The target is a BlaI/MecI/CopY family transcriptional regulator from Spiroplasma.

Target sequence: MEQIKILEIINRWGYLNTEQIALLLNKNNATVDTLIRILNNKKLLRVDQLTRKNIYMLSSLGNRKLGKKSKSIRINYNELKHQDLLIKWLCQQNDIISYQTEKELKAESYREKGYPDLLVHYENKIMIIEFERTRKTKQRMRQKFDGLRHYCKSGYEVLFLVPNESMKKFVDEQIKIYNWKIAIFKTQIFNFEII

Starting nanobody, numbered sequentially along the chain: QVQLVESGGGVVQPGRSLRLSCAASGSISRILISGWYRQAPGKQRELVASITEPGDLINYADSVKGRFTISRDNSKNTMYLQMNSLKPEDTAVYYCYALILQEGYGRFRPVKNYWGQGTQVTVSS

The two are predicted to dock like this:
């Protein structure tokens, strides 16, 4: 049922706008908007209107429709662009079998820190995705590597997504300084100016 | 509705061997990762051994390399952990783990983690 799939993808990411739902489900925006209107009339969604685009999350009733316990979802406005870029990057990839979100990884592990933004499954490899939008201190970047090192297994690759050449140079330098020879690290510029 | 059931745990003296089994049942599409974790009292759950489906890549914790061997029998949907030269430090609850690709619609198929209930391994004189 198409309505259930929208509820499921929202539950999976916590909160999403129409464009993000359309990308993740491979549907056009008009179709998703129609389904969202139906779901809103059924009171299965909550809507946040503080930003230009409406952001949808599950209501208590929406969670019960999925057979799940209600959770208090709070939008992290500082992470909105971060999540948007991850979804757009993910949906441009052709070879991905599946993925796990940071939320899903946290739910299945006892670790408190060091979760990647995404863990992506390909036919021949597993890739950890980290989007570094703003410059961290060198110490915080090292702490990031320490967390990933604890999580990363033999045969995993780590891809840093960065917004521009300056950040690429910074991250490339930190990878070199950290000098962890077991992991394969890659850095890629991803277009930051998508609205 | 996938269930993972471990067996083969017990109490053994140091230097002896045990073989753990993990039988998977239910509607199983494709196992992307499978393996064994263990948790000693007061400690975090840690990876012991895993098989990643692409290329049948096997990973072992450093503390068990050369002593433990992971394997699987695809015809029975069963995974094994052969534990040789057991040490008191190996005492823990051992959990079977699988990441299984689900049926789904849309651009990407979902995955789901499954855990067994755990089996106790105790190594003491």
């Amino acid at each position: 049922m198409e309505q259930i799939k929208i509820l499921e993808i929202i539950n999976r990411w916590g909160y999403l706008n129409t464009e993000q739902i359309a990308l993740l489900l491979n549907k056009n925006n008009a179709t998703v908007d129609t389904l969202i209107r139906i779901l809103n009339n059924k009171k299965l969604l909550r809507v946040d209107q503080l930003t230009r685009k409406n952001i949808y999350m599950l209501s208590s009733l929406g969670n019960r429709k999925l057979g799940k316990k209600s959770k208090s979802i709070r939008i992290n406005y500082n992470e909105l662009k971060h999540q948007d870029l991850l979804i757009k990057w993910l949906c441009q990839q052709n070879d991905i079998i599946s993925y796990q979100t940071e939320k899903e990884l946290k739910a299945e592990s006892y670790r408190e820190k060091g979760y990647p933004d995404l863990l992506v499954h390909y036919e021949n490899k597993i890739m950890i995705i980290e989007f570094e939008r703003t410059r961290k201190t060198k110490q915080r970047m090292r702490q990031k590597f320490d967390g990933l090192r604890h999580y990363c297994k033999s045969g995993y690759e780590v891809l840093f997504l960065v917004p521009n050449e300056s950040m690429k140079k910074f991250v490339d330098e930190q990878i070199k300084i950290y000098n962890w020879k077991i992991a394969i690290f890659k850095t890629q510029i991803f277009n930051f100016e998508i609205i | 509705q996938v269930q993972l059931v471990e067996s083969g745990g017990g109490v053994v003296q140091p230097g002896r061997s045990l073989r753990l089994s993990c039988a998977a049942s239910g509607s199983i599409s494709r196992i992307l990762i499978s393996g064994w974790y263990r948790q000693a009292p007061g400690k975090q759950r840690e990876l012991v051994a895993s098989i990643t489906e692409p290329g049948d890549l096997i990973n072992y914790a450093d503390s068990v390399k050369g002593r433990f061997t992971i394997s699987r029998d695809n015809s029975k949907n069963t995974m094994y952990l052969q534990m040789n030269s057991l040490k008191p430090e190996d005492t823990a609850v051992y959990y079977c783990y699988a990441l299984i690709l689900q049926e789904g619609y849309g651009r990407f198929r979902p995955v789901k983690n499954y855990w067994g209930q755990g089996t106790q391994v105790t190594v003491s004189s």

All structures and effects on binding described here are computed rather than measured, and may be mistaken.

## Variant 1: N59Q/R107M

N59Q/R107M is predicted to be severely damaging. In the starting nanobody, Asn59 of CDR2 rests against the target's Lys153. Arg107 of CDR3 hydrogen-bonds to the target's Asn26 and the backbones of Leu23 and Leu24, and lies against Cys91. Methionine cannot replace arginine's side-chain hydrogen bonds, which may matter, but the variant cannot be placed reliably on the target and neither edit is tested alone. The starting design remains the parent sequence.

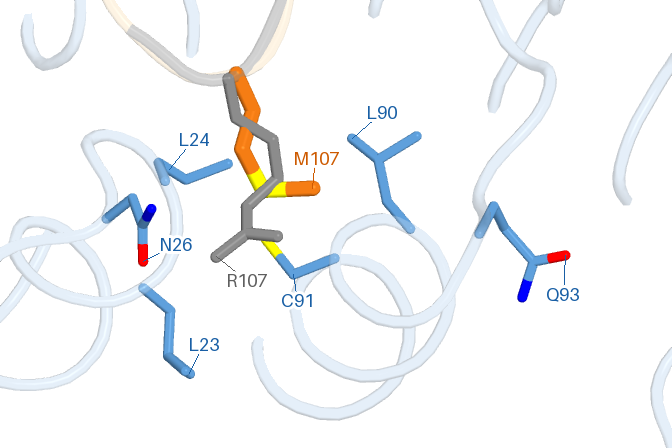
R107M is shown near the target's Leu23, Leu24 and Asn26, with the old side chain gray, the new one orange and target residues blue. Here and below, any dashes link polar atoms that lie close in one sampled model; the description keeps to bonds found in a majority of the models.

## Variant 2: I33E/T52V/L57Y

With I33E/T52V/L57Y, predicted affinity rises. In CDR1, Ile33 touched the target's His121, whereas Glu33 forms a salt bridge with Lys153 and a hydrogen bond to Tyr156. In CDR2, position 52 shifts from the target's Ile126 to Lys153 and Tyr156, and Tyr57 covers Ser154 as well as Gly155.

A lysine offers both a charged tip and a hydrocarbon stem, so glutamate and valine plausibly make complementary partners for it. The credit cannot be divided, and all three edits enter the parent sequence.

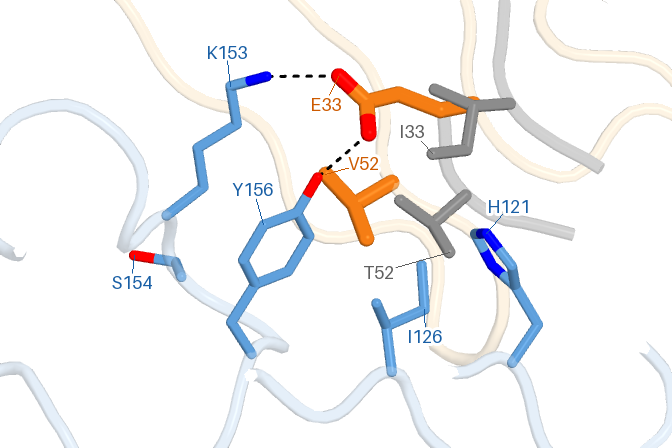
T52V and I33E are shown with the target's His121, Ile126, Lys153 and Tyr156.

## Variant 3: R30H/L32F

R30H/L32F, both in CDR1, is predicted to be tolerated, with no real change. Arg30 made a salt bridge and a backbone hydrogen bond with the target's Glu123, while the shorter, mostly neutral His30 finds no lasting partner. Phe32 leans on the target's His121 as leucine did. The salt bridge may be dispensable, or its loss may be offset elsewhere. Neither edit is kept.

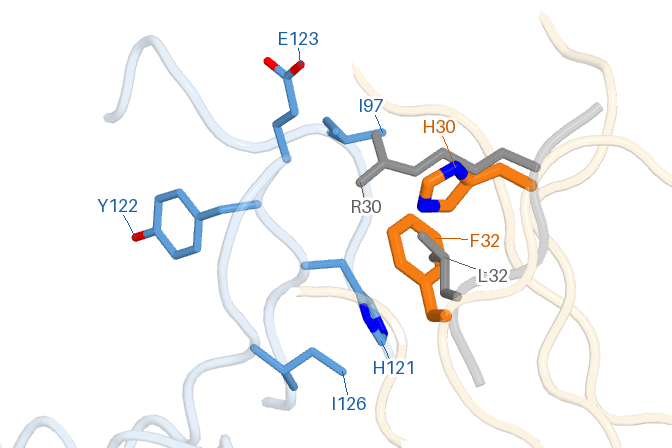
L32F and R30H are shown beside the target's His121, Tyr122 and Glu123.

## Variant 4: I58L/L99K

I58L/L99K is expected to enhance affinity. Leu99 in CDR3 simply lay against the target's Gln100. Lys99 hydrogen-bonds to it and forms a salt bridge with Glu108, which also gains a hydrogen bond from the binder's Asn113. Position 58 in CDR2 goes from no stable contact to merely brushing the target's Ser154. The likelier contributor is therefore the lysine, whose amine suits this polar, acidic patch. Both edits join the parent sequence.

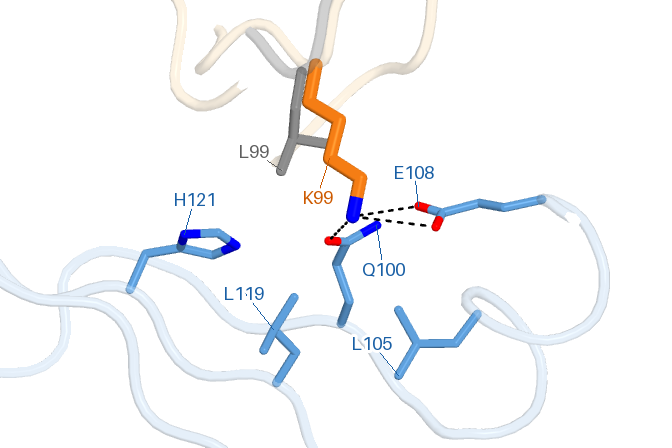
L99K is shown with the target's Gln100 and Glu108.

## Variant 5: R30K/K99Y

Predicted affinity falls with R30K/K99Y. Lys30 retains the salt bridge to the target's Glu123 but not the backbone hydrogen bond. The binder's Tyr99 only grazes the target's Gln100, Glu108, Lys153 and Tyr156, giving up both of lysine's polar interactions. Since variant 3 lost more at position 30 without a net penalty, position 99 is the stronger suspect. The parent sequence stands.

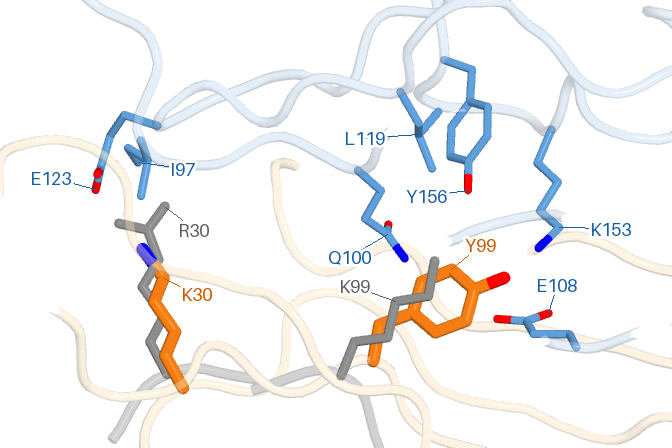
K99Y and R30K are shown with the target's Gln100, Glu108 and Glu123.

## Variant 6: S50N/Y57D/R109Y

S50N/Y57D/R109Y is far inferior by the score and is dropped. Position 50 in CDR2 still skims the target's Lys153, Asp57 still meets Ser154 and Gly155, and Tyr109 in CDR3 preserves the hydrogen bonds that arginine's backbone made to the target's Ile97 and Ser98. These contacts do not explain the result. Trading a broad ring for a carboxylate that is costly to shield from water could contribute, as could the binder's shift toward negative charge.

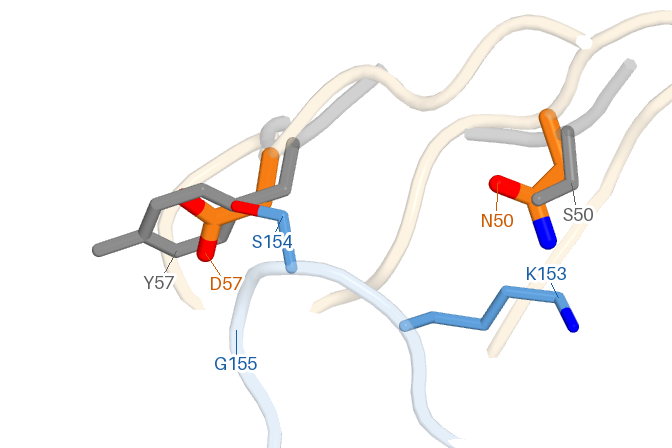
Y57D and S50N are shown near the target's Lys153, Ser154 and Gly155.

## Variant 7: E33Q/L101V

E33Q/L101V is expected to reduce affinity sharply. Gln33 keeps the hydrogen bond to the target's Tyr156 and still touches Lys153, but without a charge it cannot form the salt bridge. In CDR3, Leu101 sat against the target's Ile97, which the shorter valine hardly reaches. Even conservative edits can remove the very feature an interaction needs, here charge and length. Either loss could dominate, and the parent sequence is retained.

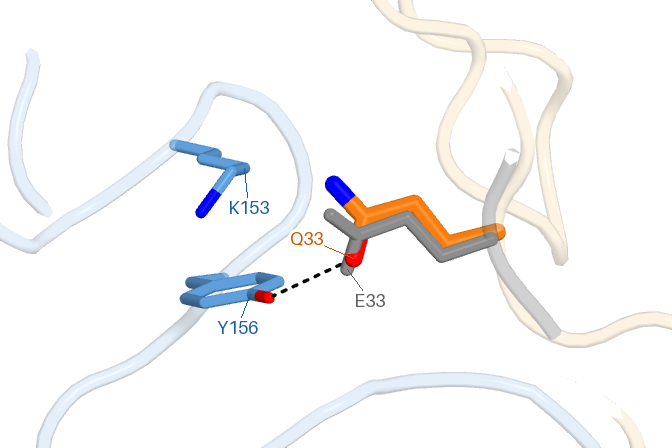
E33Q is shown with the target's Lys153 and Tyr156.

## Variant 8: F108N/P110Y

For F108N/P110Y, both in CDR3, predicted affinity holds about level. Phe108 nestled among the target's Leu90, Ile96 and Tyr99. Asn108 instead touches Ile9 and hydrogen-bonds with Arg12, Tyr99 and the Leu24 backbone. The binder's Pro110 only skimmed the target's Ser98, while its tyrosine replacement lies against Glu8 and Arg12. New contacts may compensate for the lost hydrophobic ones, so this does not show that phenylalanine contributes nothing. The edits are not adopted.

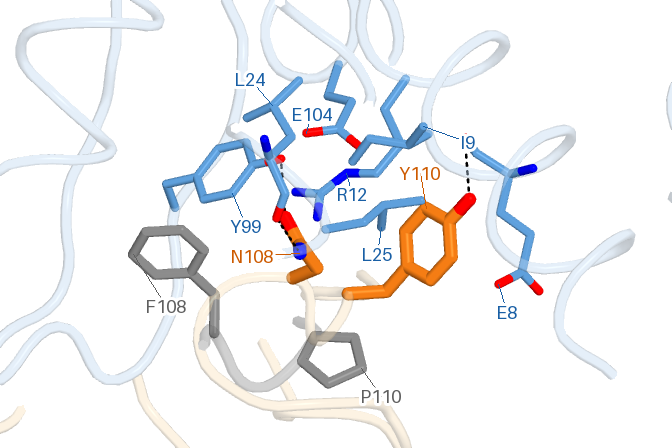
F108N and P110Y are shown with the target's Glu8, Ile9, Arg12, Leu24 and Tyr99.

## Variant 9: L32Y/P110I

L32Y/P110I is predicted to be advantageous. Tyr32 keeps leucine's contact with the target's His121, extends to Ile126 and hydrogen-bonds to the Tyr122 backbone. Phenylalanine added no such contacts in variant 3, hinting that the hydroxyl matters.

Ile110 has only glancing contact with the target's Arg12 and Ser98, but removing proline may let CDR3 settle differently: the binder's Arg107 regains backbone partners at the target's Leu23 and Leu24 while losing one at Cyst91. Either edit could be helping, and both pass into the parent sequence.

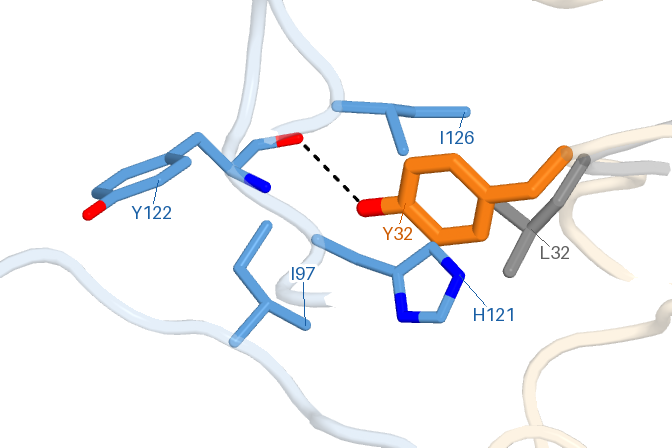
L32Y is shown with the target's His121, Tyr122 and Ile126.

## Variant 10: Y32I/K99V

Y32I/K99V is inferior to the parent sequence by the score. Ile32 still contacts the target's His121 and Ile126 but has no hydroxyl for the Tyr122 backbone. Val99 scarcely reaches the target's Gln100 and offers Glu108 no charge. Both positions exchange a polar interaction for plain hydrocarbon, a likely reason for the decline. The variant is set aside.

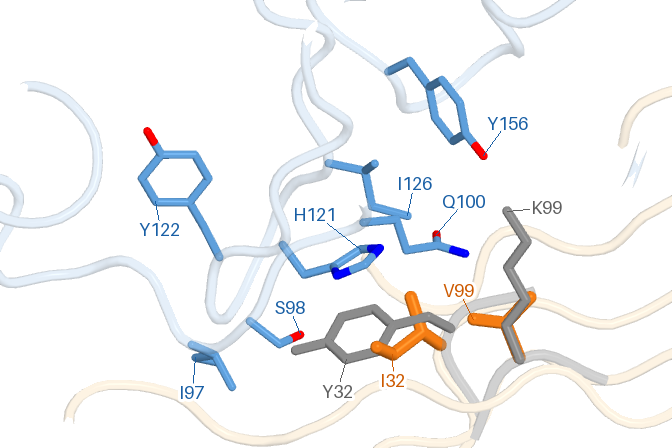
Y32I and K99V are shown with the target's Gln100, His121, Tyr122 and Ile126.

## Variant 11: K99L/G104E

K99L/G104E is predicted to be damaging. Leu99 fits against the target's Gln100 and His121, but the hydrogen bond to Gln100 and the salt bridge to Glu108 disappear. Position 104 in CDR3 has no persistent target contact as either residue. That points toward the lost lysine, although replacing a flexible glycine can also strain a loop. The parent sequence is unchanged.

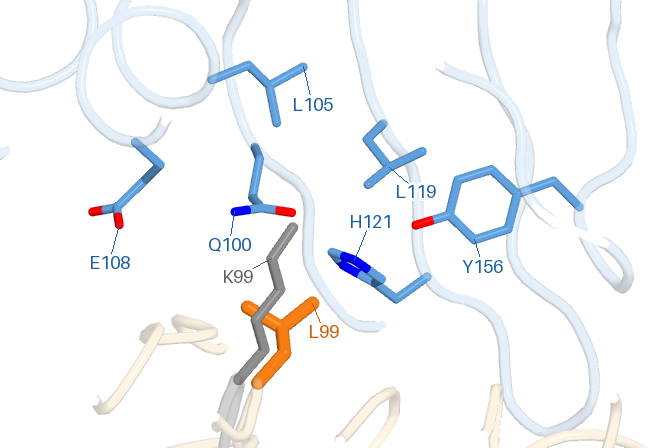
K99L is shown with the target's Gln100, Glu108 and His121.

## Variant 12: Y32I/K99L

With Y32I/K99L, predicted affinity falls. Ile32 holds only the target's Ile126, losing His121 and the Tyr122 hydrogen bond. Leu99 makes marginal contact with the target's Gln100 and none with Glu108. Tyrosine, valine and leucine at binder position 99 have each appeared in inferior variants, always with a second edit, which supports a role for the positive charge without proving it. Neither edit is carried forward.

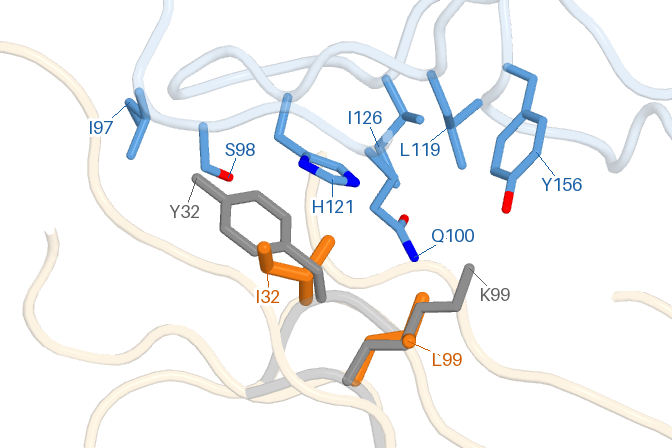
Y32I and K99L are shown near the target's Gln100, His121 and Ile126.

## Variant 13: Y105W/V111W

Y105W/V111W, both in CDR3, is expected to reduce affinity greatly. Trp105 keeps tyrosine's contact with the target's Lys5 and adds Glu8. Val111 touched the target's His121, whereas Trp111 contacts and hydrogen-bonds to both His121 and Ser98.

These gains do not account for the outcome. Some contacts of the binder's Val52, Asn59 and Arg107 are lost, so the bulky rings may be nudging the nanobody out of its fit. The parent sequence stays.

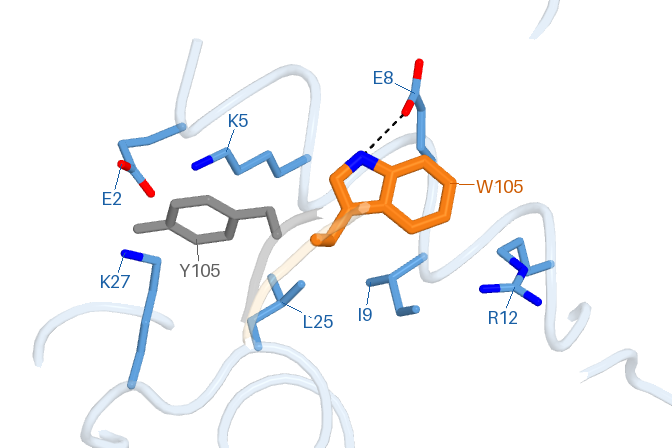
Y105W is shown with the target's Lys5 and Glu8.

## Variant 14: N59G/G106A

N59G/G106A is predicted to be tolerated, neither helping nor hurting. Asn59 touched the target's Lys153 and Ser154 and hydrogen-bonded to the Ser154 backbone, while glycine retains only a faint contact with Ser154. In CDR3, Gly106 brushed the target's Leu24 and Leu25, and alanine's methyl now settles against Leu25. A loss and a gain may cancel, or both may be minor. The edits are not kept.

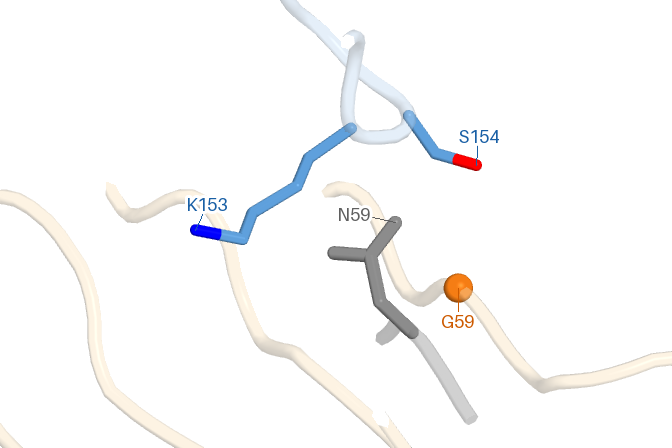
N59G is shown with the target's Lys153 and Ser154.

## Variant 15: E53K/Y57T

E53K/Y57T, both in CDR2, is inferior by the score and is discarded. Glu53 grazed the target's Ile126, and Lys53 makes no stable contact. Thr57 meets the target's Ser154 and Gly155 as tyrosine did, though with a smaller side chain. Elsewhere, the binder's Lys99 loses its hydrogen bond to the target's Gln100 and sits near the like-charged Lys153. Reduced coverage or poorer electrostatics could be responsible.

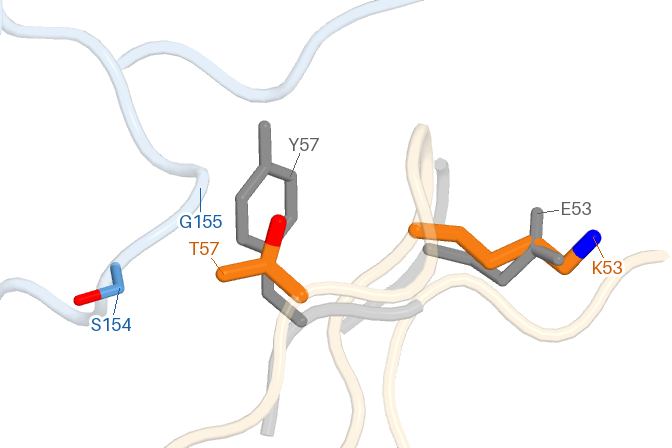
Y57T and E53K are shown near the target's Ser154 and Gly155.

## The final design

The best design is variant 9, which carries L32Y/I33E/T52V/L57Y/I58L/L99K/P110I. It is far superior to the starting nanobody by the score, and its interface is predicted with confidence.

Final sequence: QVQLVESGGGVVQPGRSLRLSCAASGSISRIYESGWYRQAPGKQRELVASIVEPGDYLNYADSVKGRFTISRDNSKNTMYLQMNSLKPEDTAVYYCYAKILQEGYGRFRIVKNYWGQGTQVTVSS

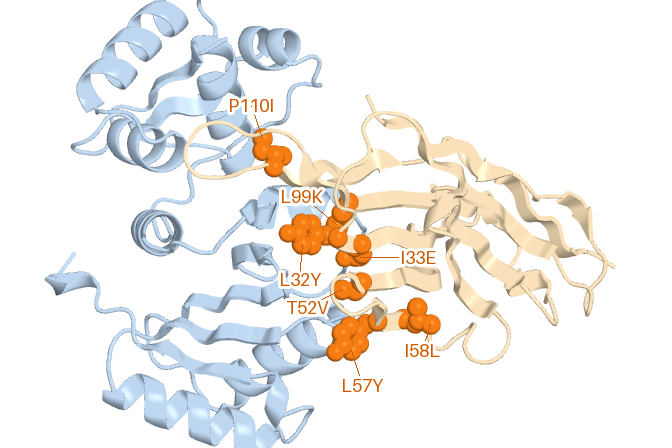
The final complex is shown with the target pale blue, the binder pale orange and side chains that differ from the start as orange spheres.

## What this target wants

The predictions favor two complementary charges on the binder: an acid at 33 for the target's Lys153, and a lysine at 99 for Glu108 and Gln100. They also favor tyrosine at 32, contacting the target's His121, Ile126 and Tyr122 backbone. In CDR2, a small hydrophobic residue at 52 and a broad aromatic at 57 suit the target's stretch from Lys153 to Tyr156.

In CDR3, the favored design keeps leucine at 101 against the target's Ile97 and arginine at 107 beside Leu23, Leu24 and Asn26. Phe108 occupies the hydrophobic patch around the target's Leu90 and Ile96, although a polar alternative fared similarly alongside P110Y. Binder positions 30 and 106 look more forgiving.

The predictions argue against neutralizing position 33 or 99, shortening 101, putting small polar residues at 57, replacing Arg107 with methionine, or installing tryptophans at both 105 and 111. Because every variant combined edits, each of these preferences remains an inference.